The target is a STAS domain-containing protein from Mycobacteriaceae.

Target sequence: MNERDGREGREGQRIETRSVTVDVKRSATNKSVISVSGELHRGATATMRRVVADELNRSPAQLVLDLSGVLRIGAEGIDALKSAATQAGESDISLCLVGVHGHPAGTALADAGLLDLFEISTADSAK

Starting binder: DPPEAVLSRTAGGLFLYALQSRRPVIDAQGRPRYRYRIYEVDERTGALTAVAAINITVDEARRLA

Backbone model:
Amino acid sequence: MNERDGREGREGQRIETRSVTVDVKRSATNKSVISVSGELHRGATATMRRVVADELNRSPAQLVLDLSGVLRIGAEGIDALKSAATQAGESDISLCLVGVHGHPAGTALADAGLLDLFEISTADSAK
Amino acid sequence: DPPEAVLSRTAGGLFLYALQSRRPVIDAQGRPRYRYRIYEVDERTGALTAVAAINITVDEARRLA
């Protein structure tokens, strides 16, 4: 097999590396806000799962998941949200979701029959 | 009176909502909301796995059944 040109079309690589961004903000009132942006599926869910676990280990009074930036969510992403609820429940930590109603994550949770597991707030009531 | 326990079946599974306290929290509209702990029920074994709790009105709790 002859050598391929290693220079072929590497310019579109940024699109493939941007699956999910997870940001954490902590307040003086012992609230942790995890903001998730991008596509929550397959391997991208591992980042969110790790950040959620790390924040719950800090024993905040409340954990908020801001899903307003989630553009697409697959079955593995829904399972990650269900796991977050379970971990918060096991730790007796208040979990609240924002960015749900009118957003892709909300539709997916409703379709999965899991919407009623969550305390859901609007942006103006929570933040 | 808020129901002590509500069993709810959805596409996502079987869930038990258990009243955590009879003392309500008043929401922004002046309505009493009661805190329910949610458990996922393993239908084969009956085992309960705790899930995060929610605050809901009596009407909302009754509609879960």

All structures here are predicted, and every binding outcome is computed from them rather than measured.

Trial 1 makes V51R and A52Q in the binder's fifth strand, where Val51 rests against target Ala85 and Ala52 shares a backbone hydrogen bond with that residue. Compared with the running best, here the starting binder, the pair produces looser predicted binding. Arg51 only grazes target Thr86 and Gly89, while Gln52 contacts Ala85 and hydrogen bonds to the Leu117 backbone. These contacts probably fail to repay the lost backbone bond.

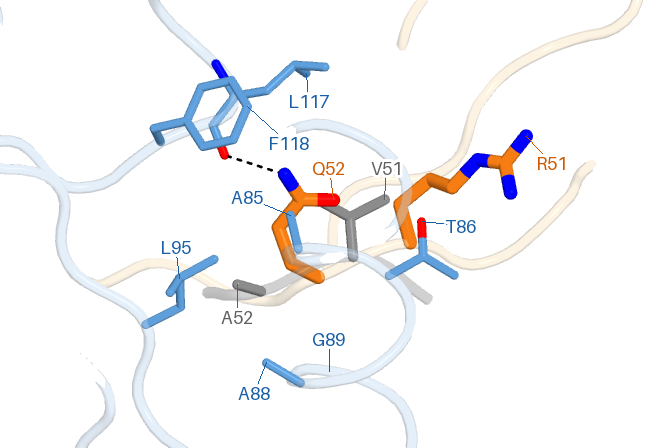
V51R and A52Q, with old side chains gray, new ones orange and target residues, including Ala85, Thr86, Gly89 and Leu117, blue. These views use one predicted model apiece and draw its polar contacts as dashes; some don't hold up in repeat predictions, and the text doesn't count them.

Trial 2 makes F15I in the second strand, where Phe15 lies against target Leu114 and Leu117. The variant is predicted to bind far more weakly than the running best. It cannot be placed reliably on the target, so its contacts are unknown. Isoleucine is still hydrophobic, which suggests that these leucines call for the ring's reach or flat shape.

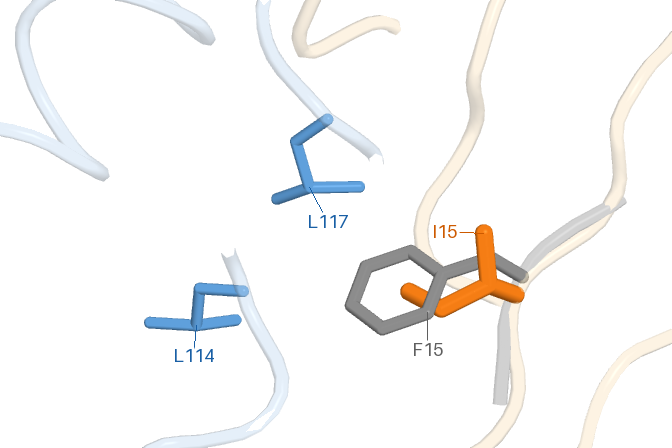
F15I beside target Leu114 and Leu117, with the variant laid onto the earlier design's pose.

Trial 3 makes G12S at a loop glycine whose backbone hydrogen bonds to that of target Ala112. Predicted binding deteriorates sharply versus the running best, and no dependable pose emerges. Glycine fits tight spaces and adopts backbone angles that other residues find costly, and this loop may need either property.

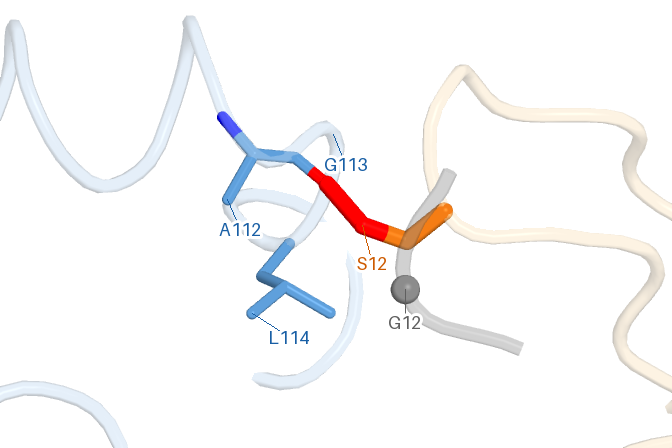
G12S beside target Ala112, Gly113 and Leu114.

Trial 4 combines Y17F and E40Q. Binder Tyr17 hydrogen bonds to the backbone of target Asp116, and Glu40 forms a salt bridge with target Lys82. This binder is a much weaker predicted hit than the running best, with no trustworthy placement. Phenylalanine lacks the tyrosine hydroxyl and glutamine lacks the charge, but this trial cannot separate the two losses.

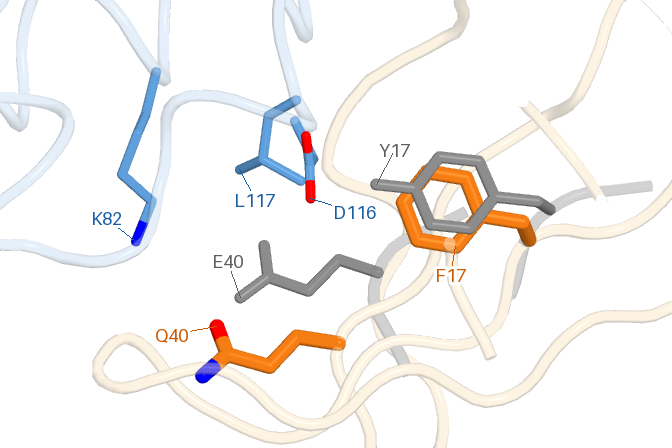
Y17F and E40Q with target Lys82, Asp116 and Leu117.

Trial 5 makes A47E and I56M at fifth-strand positions that have no consistent target contact. With these substitutions the modelled complex strengthens, and both are carried forward. Neither new residue engages the target, but binder Val51 gains a backbone hydrogen bond with target Thr86. The strand may settle differently, though the contacts do not show how either substitution would cause that.

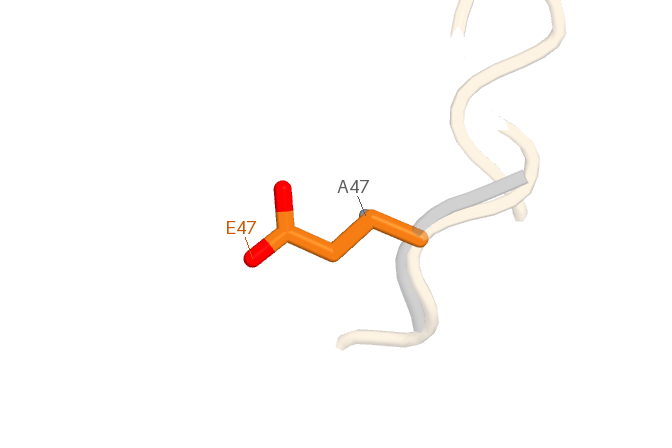
A47E, with the earlier binder laid onto the variant's pose and no target residue close enough to draw.

Trial 6 makes V25E in the third strand, where Val25 has no lasting contact with the target. Compared with the running best, it produces far looser predicted binding. Glu25 makes no steady contact either, yet binder Arg37 loses a hydrogen bond to the backbone of target Gly89. The effect is presumably indirect: replacing a hydrophobic, strand-favoring residue with a charged one may disturb the binder's own sheet.

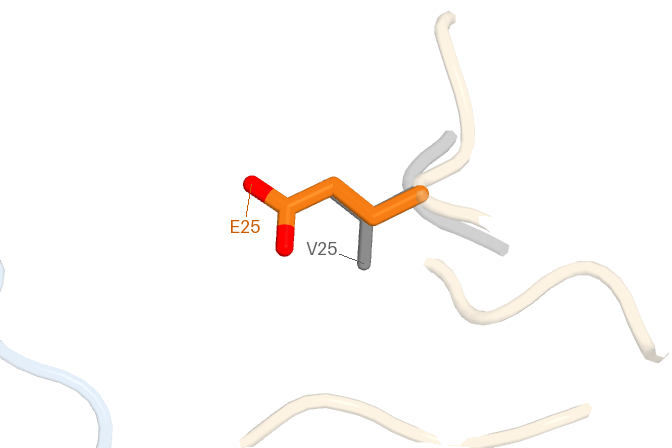
V25E, with no target residue close enough to draw.

Trial 7 pairs F15Q with Y17R, replacing the ring that meets target Leu114 and Leu117 and the tyrosine bonded to the Asp116 backbone. The variant is expected to bind much more weakly than the running best, and its position on the target is uncertain. Flexible polar side chains are plausibly poor partners for a leucine patch, although the blame cannot be divided between them.

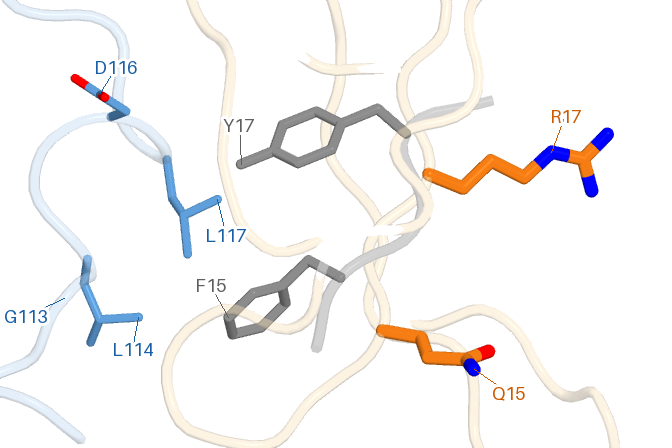
F15Q and Y17R with target Gly113, Leu114, Asp116 and Leu117.

Trial 8 makes R33K and A53S. Binder Arg33 only brushes target Glu119, and Ala53 sits just within reach of target Gly89. Computed binding falls far below that of the running best. Neither Lys33 nor Ser53 holds a target contact, but losing such faint contacts does not explain so large a drop.

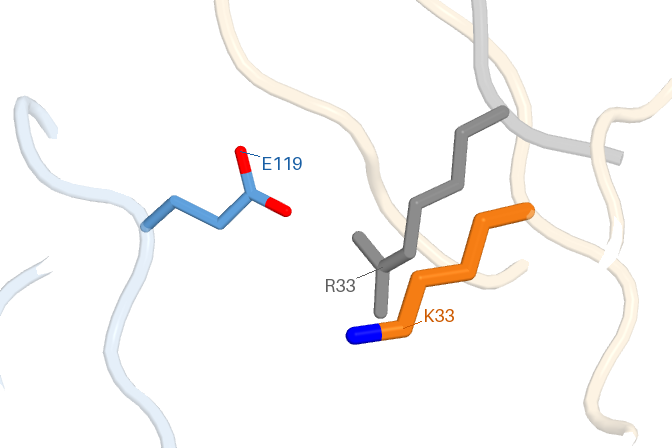
R33K beside target Glu119.

Trial 9 combines I54Y and L64R. Ile54, in the fifth strand, leans on target Phe118, and Leu64, in the binder's helix, lies against target Asp116. This binder is a weaker predicted hit than the running best. Tyr54 hydrogen bonds to the Asp116 backbone and contacts Leu117, Phe118 and Glu119, while Arg64 adds a salt bridge to Asp116. However, binder Arg37 loses its bond to target Gly89, so fitting the larger side chains may cost something elsewhere.

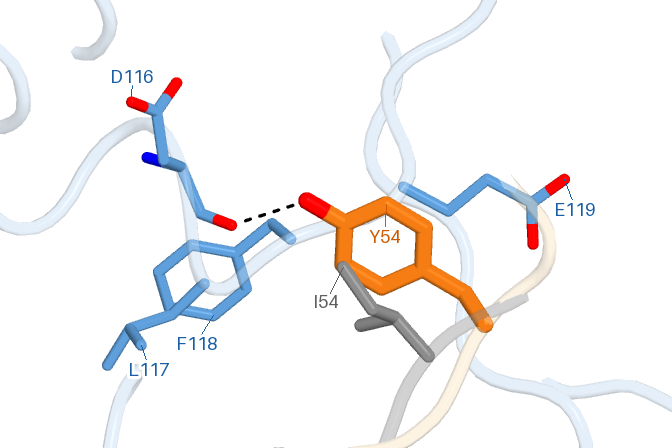
I54Y with target Asp116, Leu117, Phe118 and Glu119.

Trial 10 makes G12A at the loop glycine bonded to target Ala112. Owing to this substitution, the predicted complex weakens. Ala12 touches target Gly113 and Leu114 in place of that bond, and binder Val51 loses its backbone bond with target Thr86. Even a methyl group seems enough to shift how the binder sits.

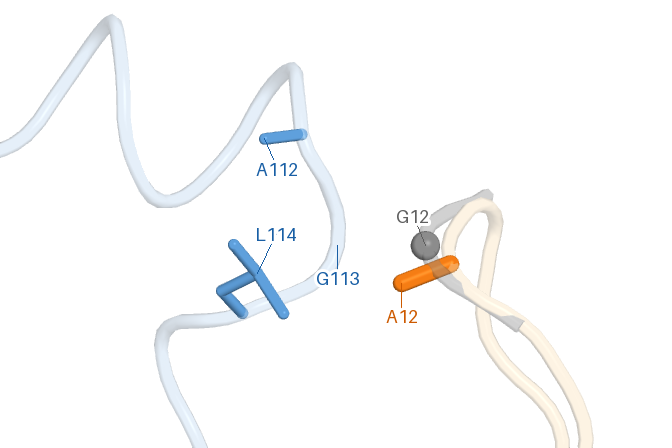
G12A beside target Ala112, Gly113 and Leu114.

Trial 11 makes R23P and E40Q. Binder Arg23 is a loop residue with no regular target partner, while Glu40 pairs with target Lys82. Together the substitutions produce tighter predicted binding than the running best, and both are kept. Neither Pro23 nor Gln40 holds onto the target, but salt bridges appear between binder Arg22 and target Asp92 and between binder Arg33 and target Glu119. Proline may stiffen the loop and position its neighbor, though neither substitution is tested alone. The Lys82 bridge looks dispensable here, which casts suspicion on Y17F in trial 4.

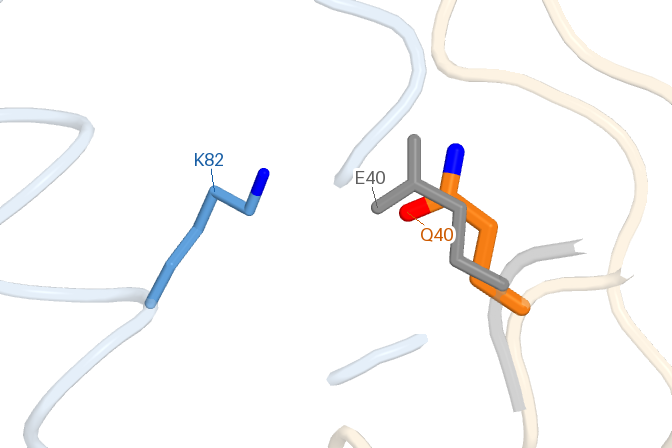
E40Q beside target Lys82.

Trial 12 makes V51Y and A53Y. Binder Val51 hydrogen bonds through its backbone to target Thr86, and Ala53 lightly touches target Gly89. The variant is predicted to bind far more weakly than the running best, with no convincing bound arrangement. Two bulky rings may keep this strand from approaching the target helix closely enough for backbone bonding.

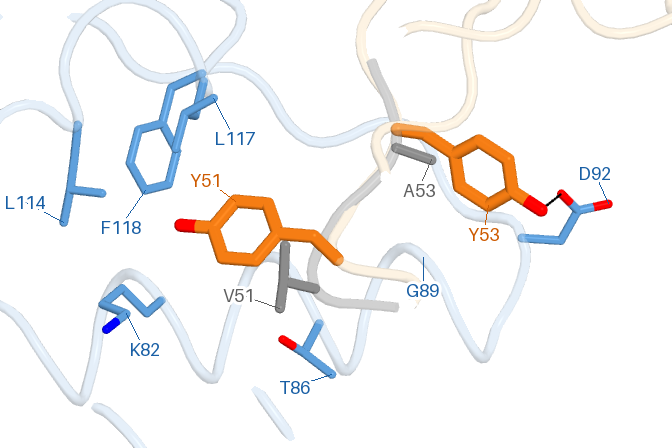
V51Y and A53Y among target residues including Lys82, Thr86, Gly89, Asp92 and Leu117.

Trial 13 combines T10I and N55W. Binder Thr10 sits against target Gly113 and hydrogen bonds to its backbone, while the backbone of Asn55 bonds to target Glu119. Modelled binding deteriorates greatly versus the running best, and the pose is unresolved. Isoleucine keeps threonine's branching but drops its hydroxyl, a plausible cause, though the bulk of tryptophan could matter as much.

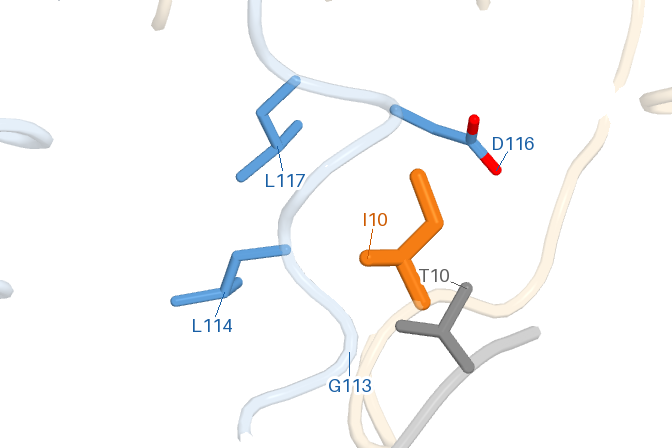
T10I with target Gly113, Leu114, Asp116 and Leu117.

Trial 14 makes G12L and I54F. Binder Gly12 supplies the backbone bond to target Ala112, and Ile54 contacts target Phe118 and Glu119. This binder is a far weaker predicted hit than the running best and finds no reliable seat on the target. The earlier glycine substitutions make Leu12 a likely culprit, without clearing Phe54.

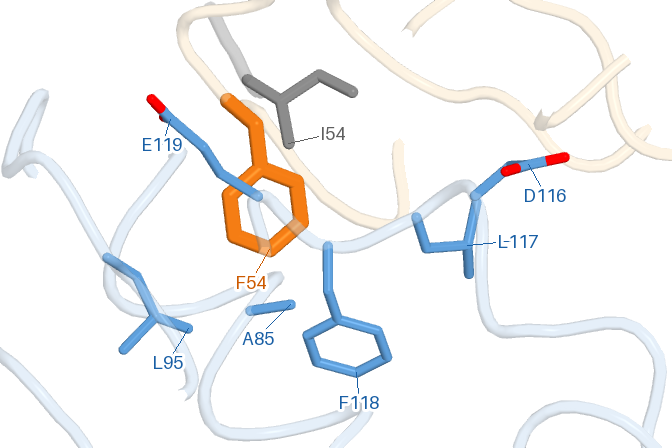
I54F near target residues including Leu117, Phe118 and Glu119, with the variant laid onto the earlier design's pose.

Trial 15 pairs T10Q with L64N, changing the threonine bonded to target Gly113 and the leucine resting on target Asp116. With this pair the computed complex weakens greatly, leaving the new contacts uncertain. Glutamine can hydrogen bond but may be too long to stand in for threonine, and asparagine offers less nonpolar surface and suits a helix less well than leucine.

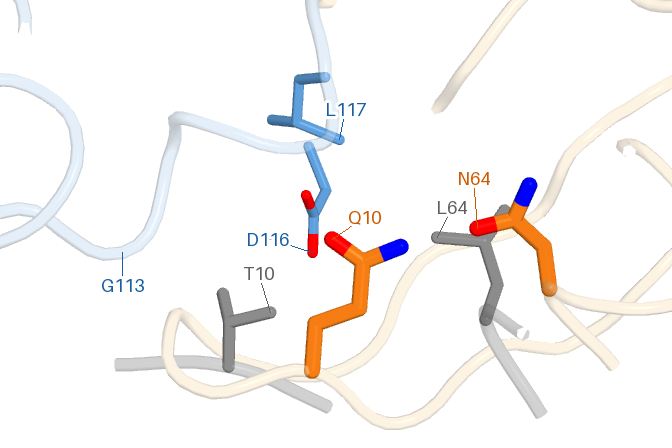
T10Q and L64N with target Gly113, Asp116 and Leu117.

Trial 16 makes R33Y and I54H. Binder Arg33 now forms a salt bridge with target Glu119, and Ile54 lies against that glutamate and Phe118. Compared with the running best, the pair produces much looser predicted binding. No pose is credible enough to read, but removing the positive charge and making the hydrophobic contact more polar could both undermine the hold on this patch.

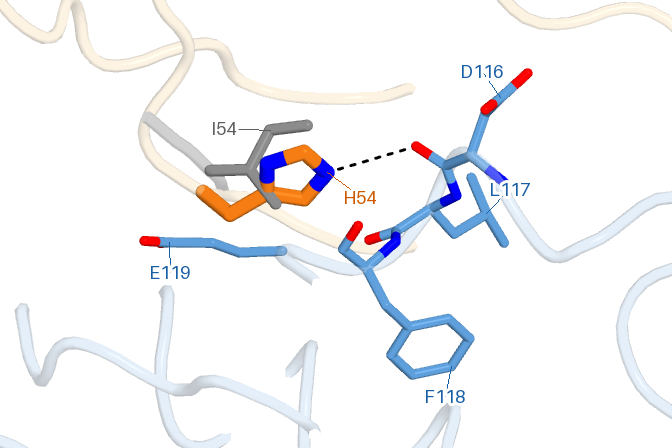
I54H with target Asp116, Leu117, Phe118 and Glu119.

Trial 17 makes A50F in the fifth strand, where Ala50 just reaches target Thr86. The variant is predicted to bind more tightly than the running best and replaces it. Phe50 spreads across target Thr86, Gly89 and Glu90, about a turn of helix. Because Gly89 has no side chain, it probably leaves a shallow hollow that suits a flat ring.

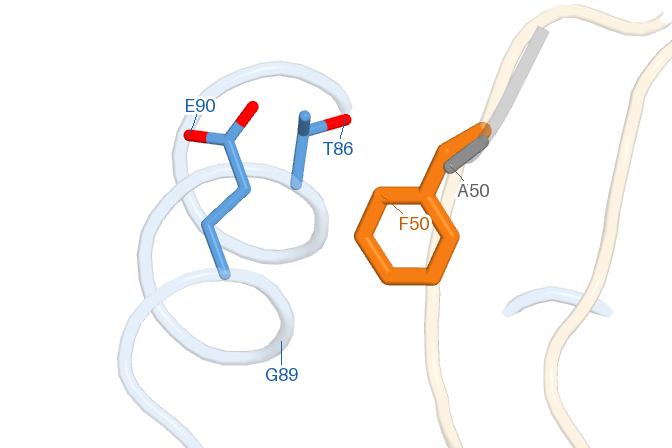
A50F with target Thr86, Gly89 and Glu90.

Trial 18 combines G12A and V51A, at binder residues whose backbones bond to target Ala112 and Thr86, respectively. Predicted binding holds about steady versus the running best, so neither substitution is adopted. Ala12 again trades its bond for contact with target Gly113 and Leu114. Ala51 keeps the bonding to Thr86 and also touches target Leu117, while binder Tyr17 stops resting against target Asp116. Since G12A alone is unfavorable in trial 10, either V51A or the substitutions adopted since then may offset it.

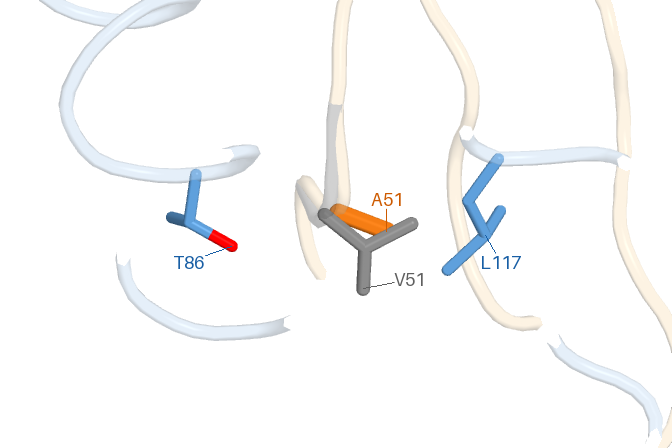
V51A with target Thr86 and Leu117.

The best design overall comes from trial 17 and carries R23P, E40Q, A47E, A50F and I56M. Its predicted binding is far better than that of the starting binder, and its interface is modelled with confidence.

Final binder: DPPEAVLSRTAGGLFLYALQSRPPVIDAQGRPRYRYRIYQVDERTGELTFVAAINMTVDEARRLA

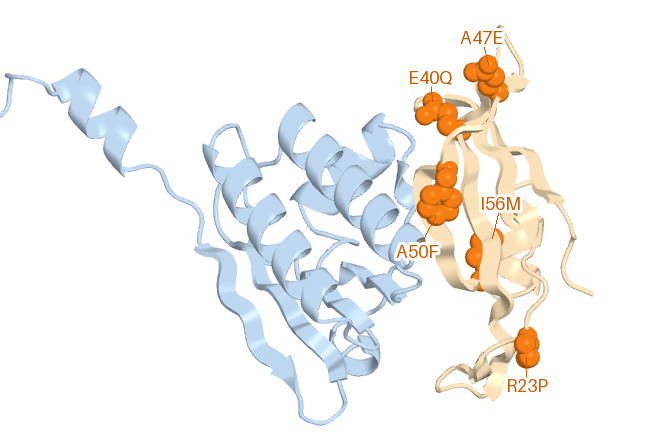
The final complex, with the target pale blue, the binder pale orange and side chains that differ from the start as orange spheres.

Against this target, the predictions favor a binder that lays a strand closely along the helix spanning Ala85 to Glu90 and covers the nearby Leu117 and Phe118. On that binder strand, they favor an aromatic ring at position 50, the only gain traced to a single substitution, followed by compact residues at 51 to 53 that let the backbone bond to target Thr86. Binder Phe15 and Ile38 provide hydrophobic cover for target Leu117, as Ile54 does for Phe118, and Leu64 rests against target Asp116.

For polar contacts, the predictions favor glycine at binder position 12 for the backbone bond to target Ala112. They also favor keeping the hydroxyl-bearing Thr10 and Tyr17, which bond to the backbones of target Gly113 and Asp116, although both are only changed in pairs. The target's acidic residues are met by binder arginines, with Arg22 and Arg35 at Asp92 and Arg33 at Glu119, whereas target Lys82 appears not to need a partner.

The predictions argue against replacing the Phe15 ring, enlarging Gly12 (alanine is tolerated only in one combination) or putting glutamate at binder position 25, even though that position makes no steady target contact. Paired substitutions also warn against bulky side chains at binder positions 51 to 53 and rings at 54, where added contacts need not mean tighter predicted binding.